A cysteine flanked by threonines marks one edge of the site on our target, a Post-SET domain-containing protein from Actinomycetota. Beside that loop lie strand residues and a helix bearing several greasy side chains. The binder is a nanobody, and every change below is made in it. All structures and outcomes come from prediction, not measurement, so real binding may differ.

Target: MGTREERIGKNEALFREVNERIREITTYDEDAEFLCECGDATCTEAIHMTLGEYEGLRADPTHFAVIAGHELPDVEQVILQNDRFAVVEKGIGDATKVALETDPRS

Starting nanobody: QVQLVESGGGLVQAGGSLRLSCAASRRLDFIILDAWFRQAPGKEREFVAKILVIIGATTYGDSVKGRFTISRDNAEYLVYLQMDSLKPEDTAVYYCAARGLGRLRPLREGGLYWGQGTQVTVSS

Backbone model:
């Protein structure tokens, strides 16, 4: 696999790592601002999620939450979208391998 | 209310260096990222650099990679931008920005706390 897909997966995993720290220090029953988990390392956007939404997101290590329009259709597919964020599912490839290998909940 | 204040801007010759600093008006706990942006006259605001504070990972815009370095002083919550090998194209107002945890909730300008900016002018 080329370096692009590996780089995308690493960027997404870094954002997910930060969001896990945000989740750890956020009390139950609160909303929080989580970082957009897109493949663009320069992204500084955040998404508003309930803790229940975030925990649902982490149930599948191939799922990431992004600002609408930040998805990368060649490596992932939007599986859910609302007025605050989109959830993408990684396809088959090196980005998916990175997502699985770096799963913070495994 | 929290204010970010940049300093260290000024006039420098091409090939020179400057170090920008960013301080908060009061101590900020639980910052999750710090960033620098710049805006030249007649241009859109451009991403320069960021640091994901919790994990220490840094990211740079393509036009500054290898020449600029973002860093933090852990003891003082100061953010720096070291700018080396400066070019006339780097001339801009430089802004620092920060994102806190949800309870610091961003109130303005795309959900980040922003500084007022500091002018950097690079002459040939």
């Amino acid at each position: 696999m080329g370096t692009r897909e590996e780089r995308i997966g690493k960027n997404e995993a870094l954002f997910r790592e930060v969001n896990e720290r945000i989740r750890e220090i956020t009390t139950y029953d609160e909303d929080a601002e989580f970082l957009c988990e897109c493949g663009d390392a320069t992204c500084t956007e955040a998404i508003h999620m309930t803790l229940g939404e975030y925990e649902g997101l982490r149930a599948d290590p191939t799922h990431f939450a992004v600002i609408a329009g930040h998805e990368l259709p060649d490596v992932e597919q939007v599986i859910l979208q609302n007025d605050r964020f989109a959830v993408v599912e990684k396809g088959i490839g090196d980005a998916t391998k990175v997502a699985l290998e770096t799963d913070p909940r495994s | 209310q929290v204010q970010l204040v940049e300093s260290g801007g000024g006039l420098v010759q091409a090939g020179g260096s400057l170090r920008l600093s960013c301080a908060a008006s009061r101590r900020l706990d639980f910052i999750i990222l710090d960033a620098w942006f710049r805006q030249a006259p007649g241009k859109e605001r451009e991403f320069v650099a960021k640091i994901l504070v919790i994990i220490g990972a840094t990211t740079y815009g393509d036009s500054v990679k290898g020449r600029f370095t973002i860093s933090r002083d852990n003891a003082e919550y100061l953010v720096y931008l070291q700018m080396d090998s400066l070019k006339p194209e780097d001339t801009a107002v430089y802004y620092c920005a920060a994102r806190g945890l949800g309870r610091l909730r961003p109130l303005r300008e795309g959900g980040l706390y922003w500084g007022q900016g500091t002018q950097v002018t690079v002459s040939s």

Numbering runs sequentially along each chain and follows no antibody scheme. Each mutant is built on the running best, initially the starting nanobody, and compared with it.

After leucine 52 to valine and isoleucine 55 to lysine in CDR2, with leucine 101 to phenylalanine in CDR3, the binder likely binds far more loosely. No reliable complex emerges. The original residues all rest against nonpolar parts of the target's helix, Ile55 against its Leu14 and Val18, so a charge there is one plausible cause.

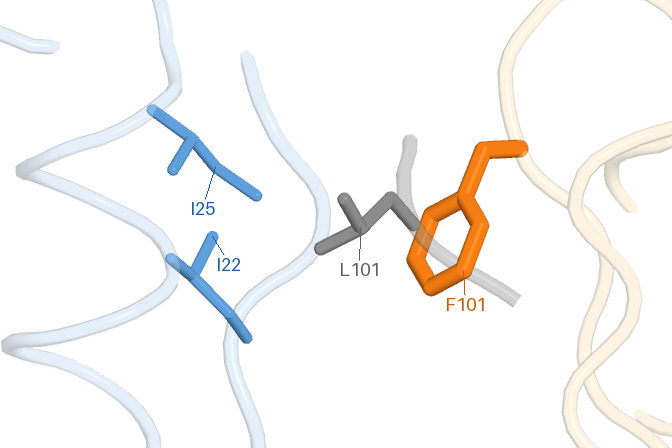
Leucine 101 to phenylalanine is overlaid on the earlier pose near target Ile22 and Ile25, with the old side chain gray, the new one orange and target residues blue. Dashes in these pictures mark polar contacts in a single prediction; the text goes by what most predictions agree on, which may be fewer bonds.

Per the model, isoleucine 32 to leucine in CDR1, with leucine 52 to phenylalanine, probably impairs recognition of the target. Leu32 keeps target Ile22 and Leu35, while Phe52 adds target Leu14 and Leu35 to Phe15 and Val18. Yet binder Thr59 loses target Thr42. The larger ring may displace the binder: touching more does not guarantee fitting better.

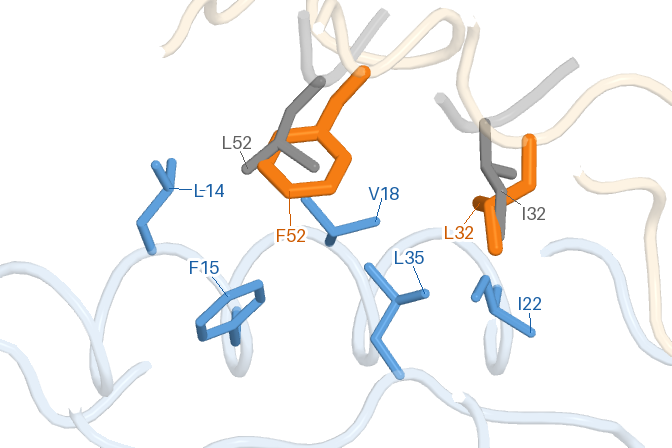
Leucine 52 to phenylalanine and isoleucine 32 to leucine appear with target Leu14, Phe15, Val18, Ile22 and Leu35.

Isoleucine 55 to tyrosine, arginine 99 to valine and leucine 101 to threonine together sharply reduce predicted target engagement, leaving the binder without a credible placement. In the running best, CDR3's Arg99 hydrogen-bonds to the backbone of target Thr44 and lies against Ala46. Valine's side chain cannot make that bond, though the other changes may also contribute.

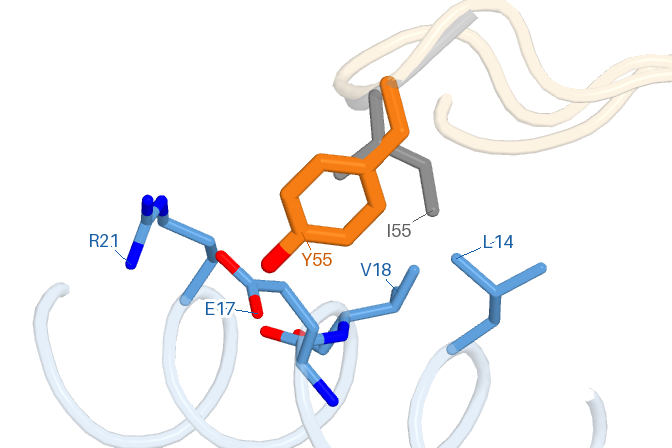
Isoleucine 55 to tyrosine is overlaid on the earlier pose beside target Leu14, Glu17, Val18 and Arg21.

If we change leucine 33 to phenylalanine, isoleucine 54 to leucine and leucine 101 to tyrosine, the running best is expected to be outperformed. In CDR1, Phe33 keeps target Thr44 and also reaches Leu35, while framework Phe37 gains contact with that same threonine. Leu54 stays against target Arg21. Tyr101 retains target Ile25, gives up Ile22 and hydrogen-bonds to the backbone of Glu33. Broader packing and a new polar anchor could both help. This mutant becomes the running best.

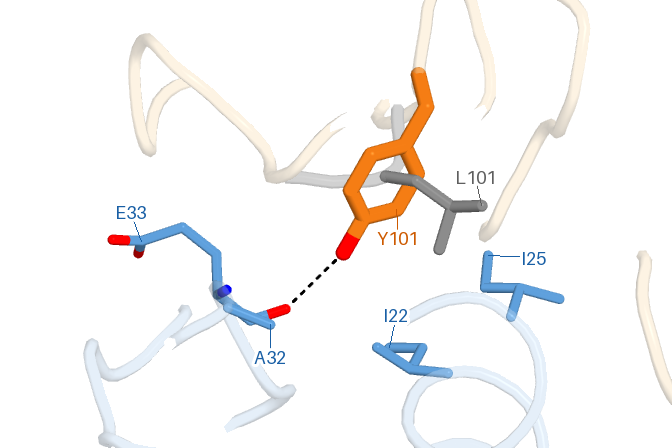
Leucine 101 to tyrosine is shown with target Ile22, Ile25, Ala32 and Glu33.

The binder with phenylalanine 33 to leucine and leucine 52 to isoleucine is a weaker predicted hit than the running best. Ile52 meets target Val18 as leucine does. Leu33, however, only grazes target Leu35 and loses Thr44, as does binder Phe37. This suggests that the ring at 33 helps bridge the target's strand and loop.

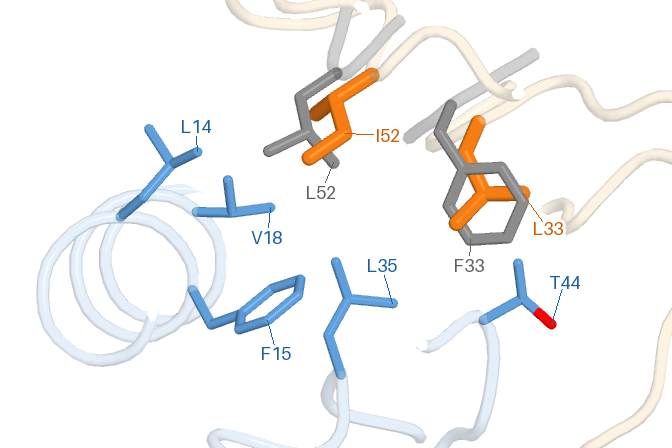
Leucine 52 to isoleucine and phenylalanine 33 to leucine appear with target Leu14, Phe15, Val18, Leu35 and Thr44.

After phenylalanine 33 to serine and arginine 105 to tyrosine, the binder likely binds much more weakly, and its placement becomes uncertain. CDR3's Arg105 has no lasting target contact to lose. Suspicion falls on serine, which is too small and polar to replace a ring against target Leu35 and Thr44.

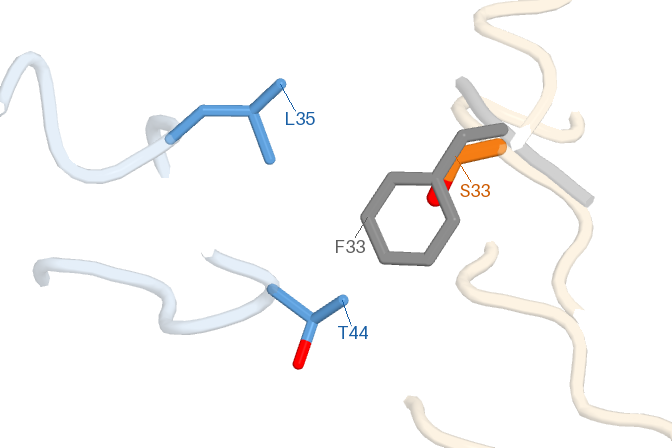
Phenylalanine 33 to serine is shown with target Leu35 and Thr44.

Per the model, isoleucine 31 to valine, glycine 56 to aspartate and leucine 107 to glycine probably leave recognition intact. These positions, in CDR1, CDR2 and CDR3 respectively, make no persistent target contact before or after, which may explain their tolerance. The changes are not kept.

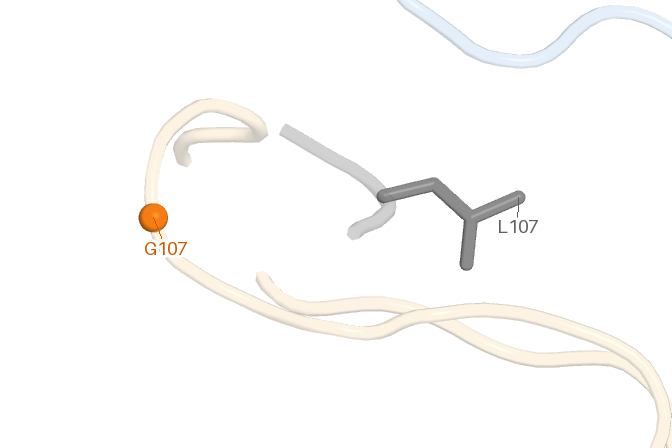
Leucine 107 to glycine is shown with the old binder overlaid on the new pose and no target residue near enough to draw.

With leucine 54 to methionine and alanine 57 to valine, both in CDR2, predicted engagement improves. Met54 still lies against target Arg21 and now hydrogen-bonds to it through the binder's backbone. Val57 offers target Leu14 more nonpolar surface than alanine does. Flexible methionine may let the loop settle closer, but we cannot divide the credit. Both changes enter the running best.

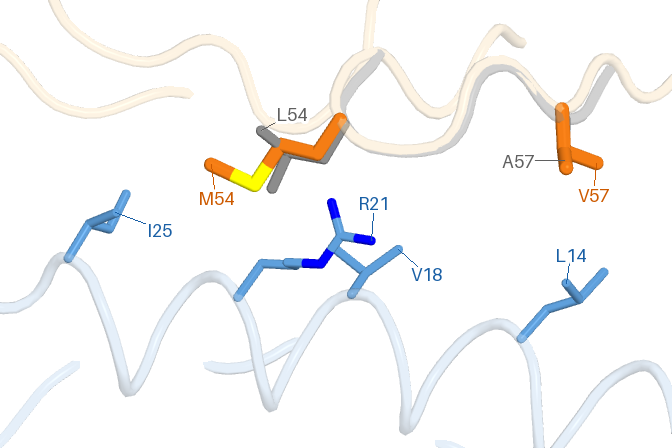
Leucine 54 to methionine and alanine 57 to valine appear with target Leu14, Val18, Arg21 and Ile25.

If we change leucine 104 to serine and arginine 105 to proline, the running best is expected to be matched. Neither CDR3 position holds the target in either design. Binder Tyr101 trades its hydrogen bond to the backbone of target Glu33 for one to Thr26, apparently an even exchange. The running best stays.

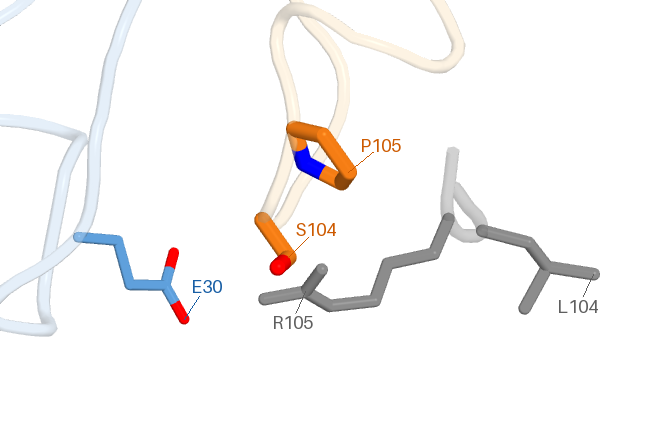
Leucine 104 to serine and arginine 105 to proline appear near target Glu30, with the old binder overlaid on the new pose.

The binder with phenylalanine 33 to isoleucine and lysine 50 to proline is a far weaker predicted hit, with no dependable docking. CDR2's Lys50 donates hydrogen bonds to the backbone of target Ala41 and Cys43. Proline cannot, and it may distort the binder's own backbone. The ring against target Leu35 and Thr44 disappears too.

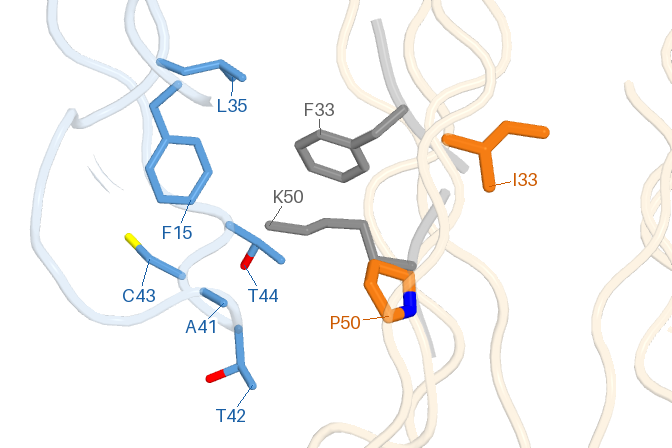
Lysine 50 to proline and phenylalanine 33 to isoleucine are overlaid on the earlier pose near target Phe15, Leu35 and Ala41 through Thr44.

After isoleucine 32 to leucine and arginine 99 to serine, the binder likely binds far more loosely, and no trustworthy complex forms. Leucine at 32 preserves the contacts with target Ile22 and Leu35 in an earlier mutant, so serine is the likelier culprit. It is probably too short to reach the backbone of target Thr44.

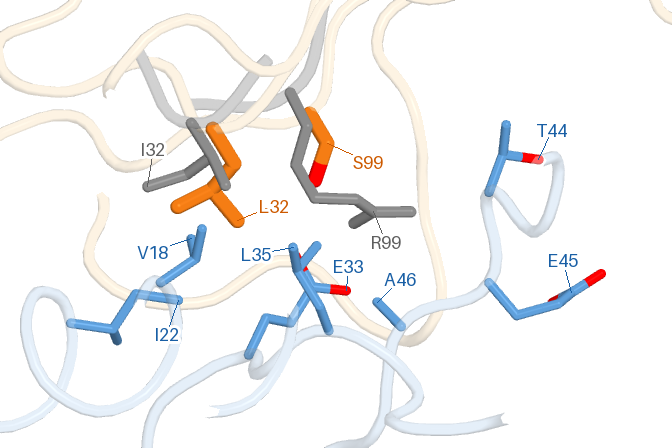
Isoleucine 32 to leucine and arginine 99 to serine appear with target Ile22, Leu35, Thr44, Ala46 and neighbors.

Per the model, leucine 52 to isoleucine with tyrosine 101 to arginine probably impairs recognition severely. Ile52 keeps target Val18. In the running best, Tyr101 touches target Ile22 and bonds to the Glu33 backbone, whereas Arg101 turns to target Ile25, leaning on it and bonding to its backbone. Binder Phe30 loses target Ile25, Met54 loses its bond to target Arg21, and Ile55 leaves target Val18. The new bond seems to cost the fit along the helix.

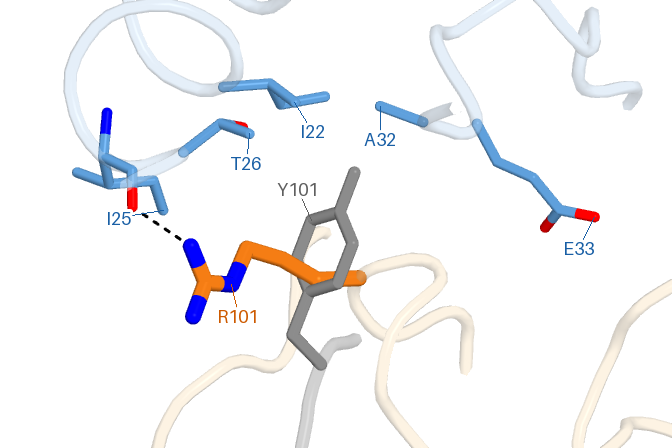
Tyrosine 101 to arginine is shown with target Ile22, Ile25, Thr26, Ala32 and Glu33.

Lysine 50 to phenylalanine, isoleucine 55 to leucine and arginine 99 to tyrosine greatly reduce predicted engagement, and the binder finds no settled position. Ile55's fit against target Leu14, Glu17 and Val18 may suffer. More plausibly, rigid rings cannot stand in for the long, flexible donors that reach the target's loop backbone.

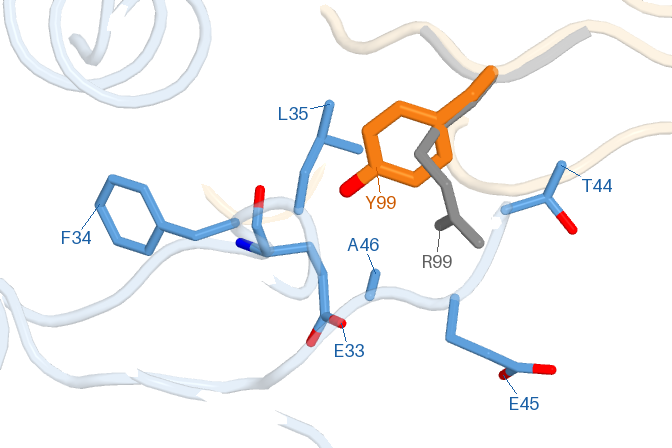
Arginine 99 to tyrosine is overlaid on the earlier pose near target Glu33 through Leu35 and Thr44 through Ala46.

If we change isoleucine 55 to valine and glutamate 109 to arginine, the mutant is expected to equal the running best. Val55, also branched and nonpolar, keeps target Leu14, Glu17 and Val18, and binder Leu52 gains target Leu14. In CDR3, Glu109 only brushes target Glu33, and arginine finds no steady partner despite its opposite charge. Neither change carries forward.

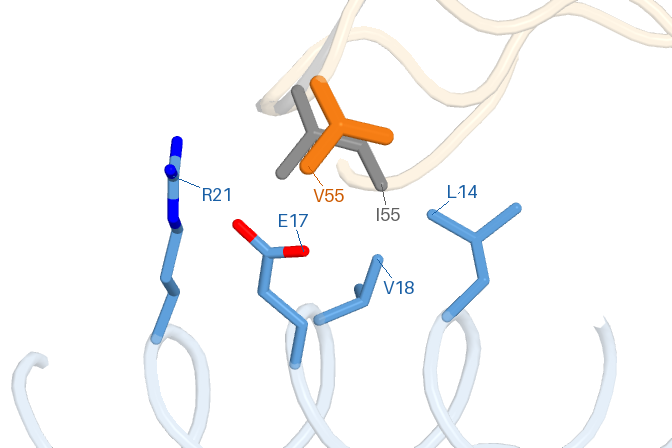
Isoleucine 55 to valine is shown with target Leu14, Glu17, Val18 and Arg21.

The binder with lysine 50 to isoleucine and arginine 105 to methionine is a much weaker predicted hit, lacking any convincing placement. Position 105 makes no lasting contact and tolerates proline in an earlier mutant. We therefore suspect isoleucine, whose side chain offers no donor to the backbone of target Ala41 and Cys43.

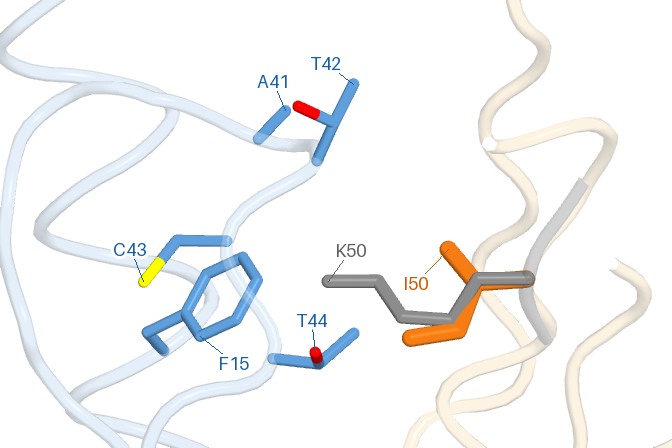
Lysine 50 to isoleucine is shown with target Phe15 and Ala41 through Thr44.

After isoleucine 32 to threonine, phenylalanine 33 to lysine and arginine 108 to serine, the binder likely binds far less tightly, with no reliable arrangement on the target. Polar and charged groups replace the greasy pair covering target Ile22, Leu35 and Thr44, probably a poor exchange. CDR3 also gives up the arginine lying against target Asp31.

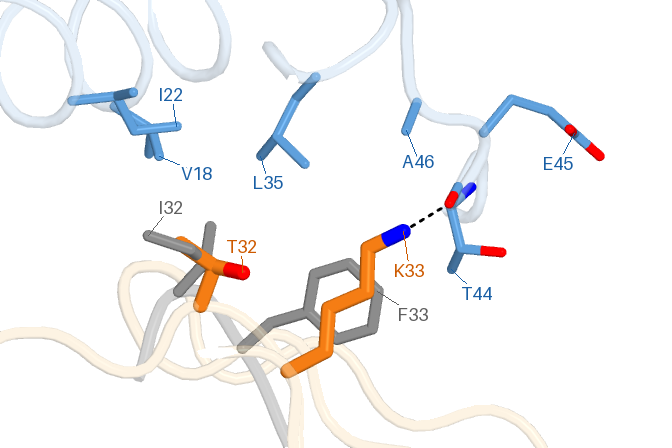
Phenylalanine 33 to lysine and isoleucine 32 to threonine appear with target Ile22, Leu35, Thr44 and neighbors.

Per the model, isoleucine 32 to threonine with tyrosine 101 to phenylalanine probably impairs recognition. Thr32 keeps target Leu35 but loses Ile22. Phe101, lacking the hydroxyl, forms no bond to target Glu33 and only skims it and Ile22. Binder Met54 picks up target Ile22, apparently without making up the loss.

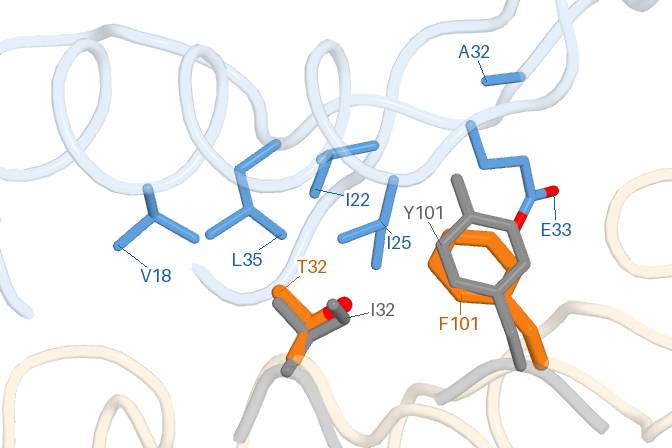
Tyrosine 101 to phenylalanine and isoleucine 32 to threonine appear with target Ile22, Glu33, Leu35 and neighbors.

The best design overall carries Phe33, Met54, Val57 and Tyr101. It is predicted to bind far better than the start, with a confidently modelled interface.

Final nanobody: QVQLVESGGGLVQAGGSLRLSCAASRRLDFIIFDAWFRQAPGKEREFVAKILVMIGVTTYGDSVKGRFTISRDNAEYLVYLQMDSLKPEDTAVYYCAARGYGRLRPLREGGLYWGQGTQVTVSS

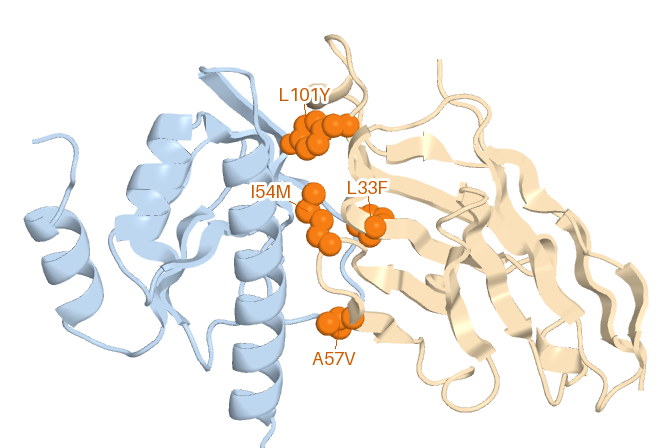
The whole final complex shows the target in pale blue, the binder in pale orange and side chains that differ from the start as orange spheres.

What does this target want? At its cysteine loop, the predictions favor long hydrogen-bond donors: binder Lys50 for the backbone of target Ala41 and Cys43, and Arg99 for that of target Thr44. Binder Ile32 and aromatic Phe33 cover target Ile22, Leu35 and Thr44, while framework Phe37 and Phe47 support the loop contact. Along the target's helix, the favored binder residues are nonpolar and moderate in size: leucine at 52, methionine at 54, isoleucine or valine at 55, and valine at 57. Binder position 101 is best served by tyrosine, which pairs a ring with a hydroxyl.

The predictions argue against replacing either loop donor, putting polar groups at binder positions 32 and 33, or adding bulk or charge in place of Leu52 and Ile55. Binder positions 31, 56, 104, 105, 107 and 109 appear more forgiving. Since every mutant combines changes, these preferences for individual positions remain inferences.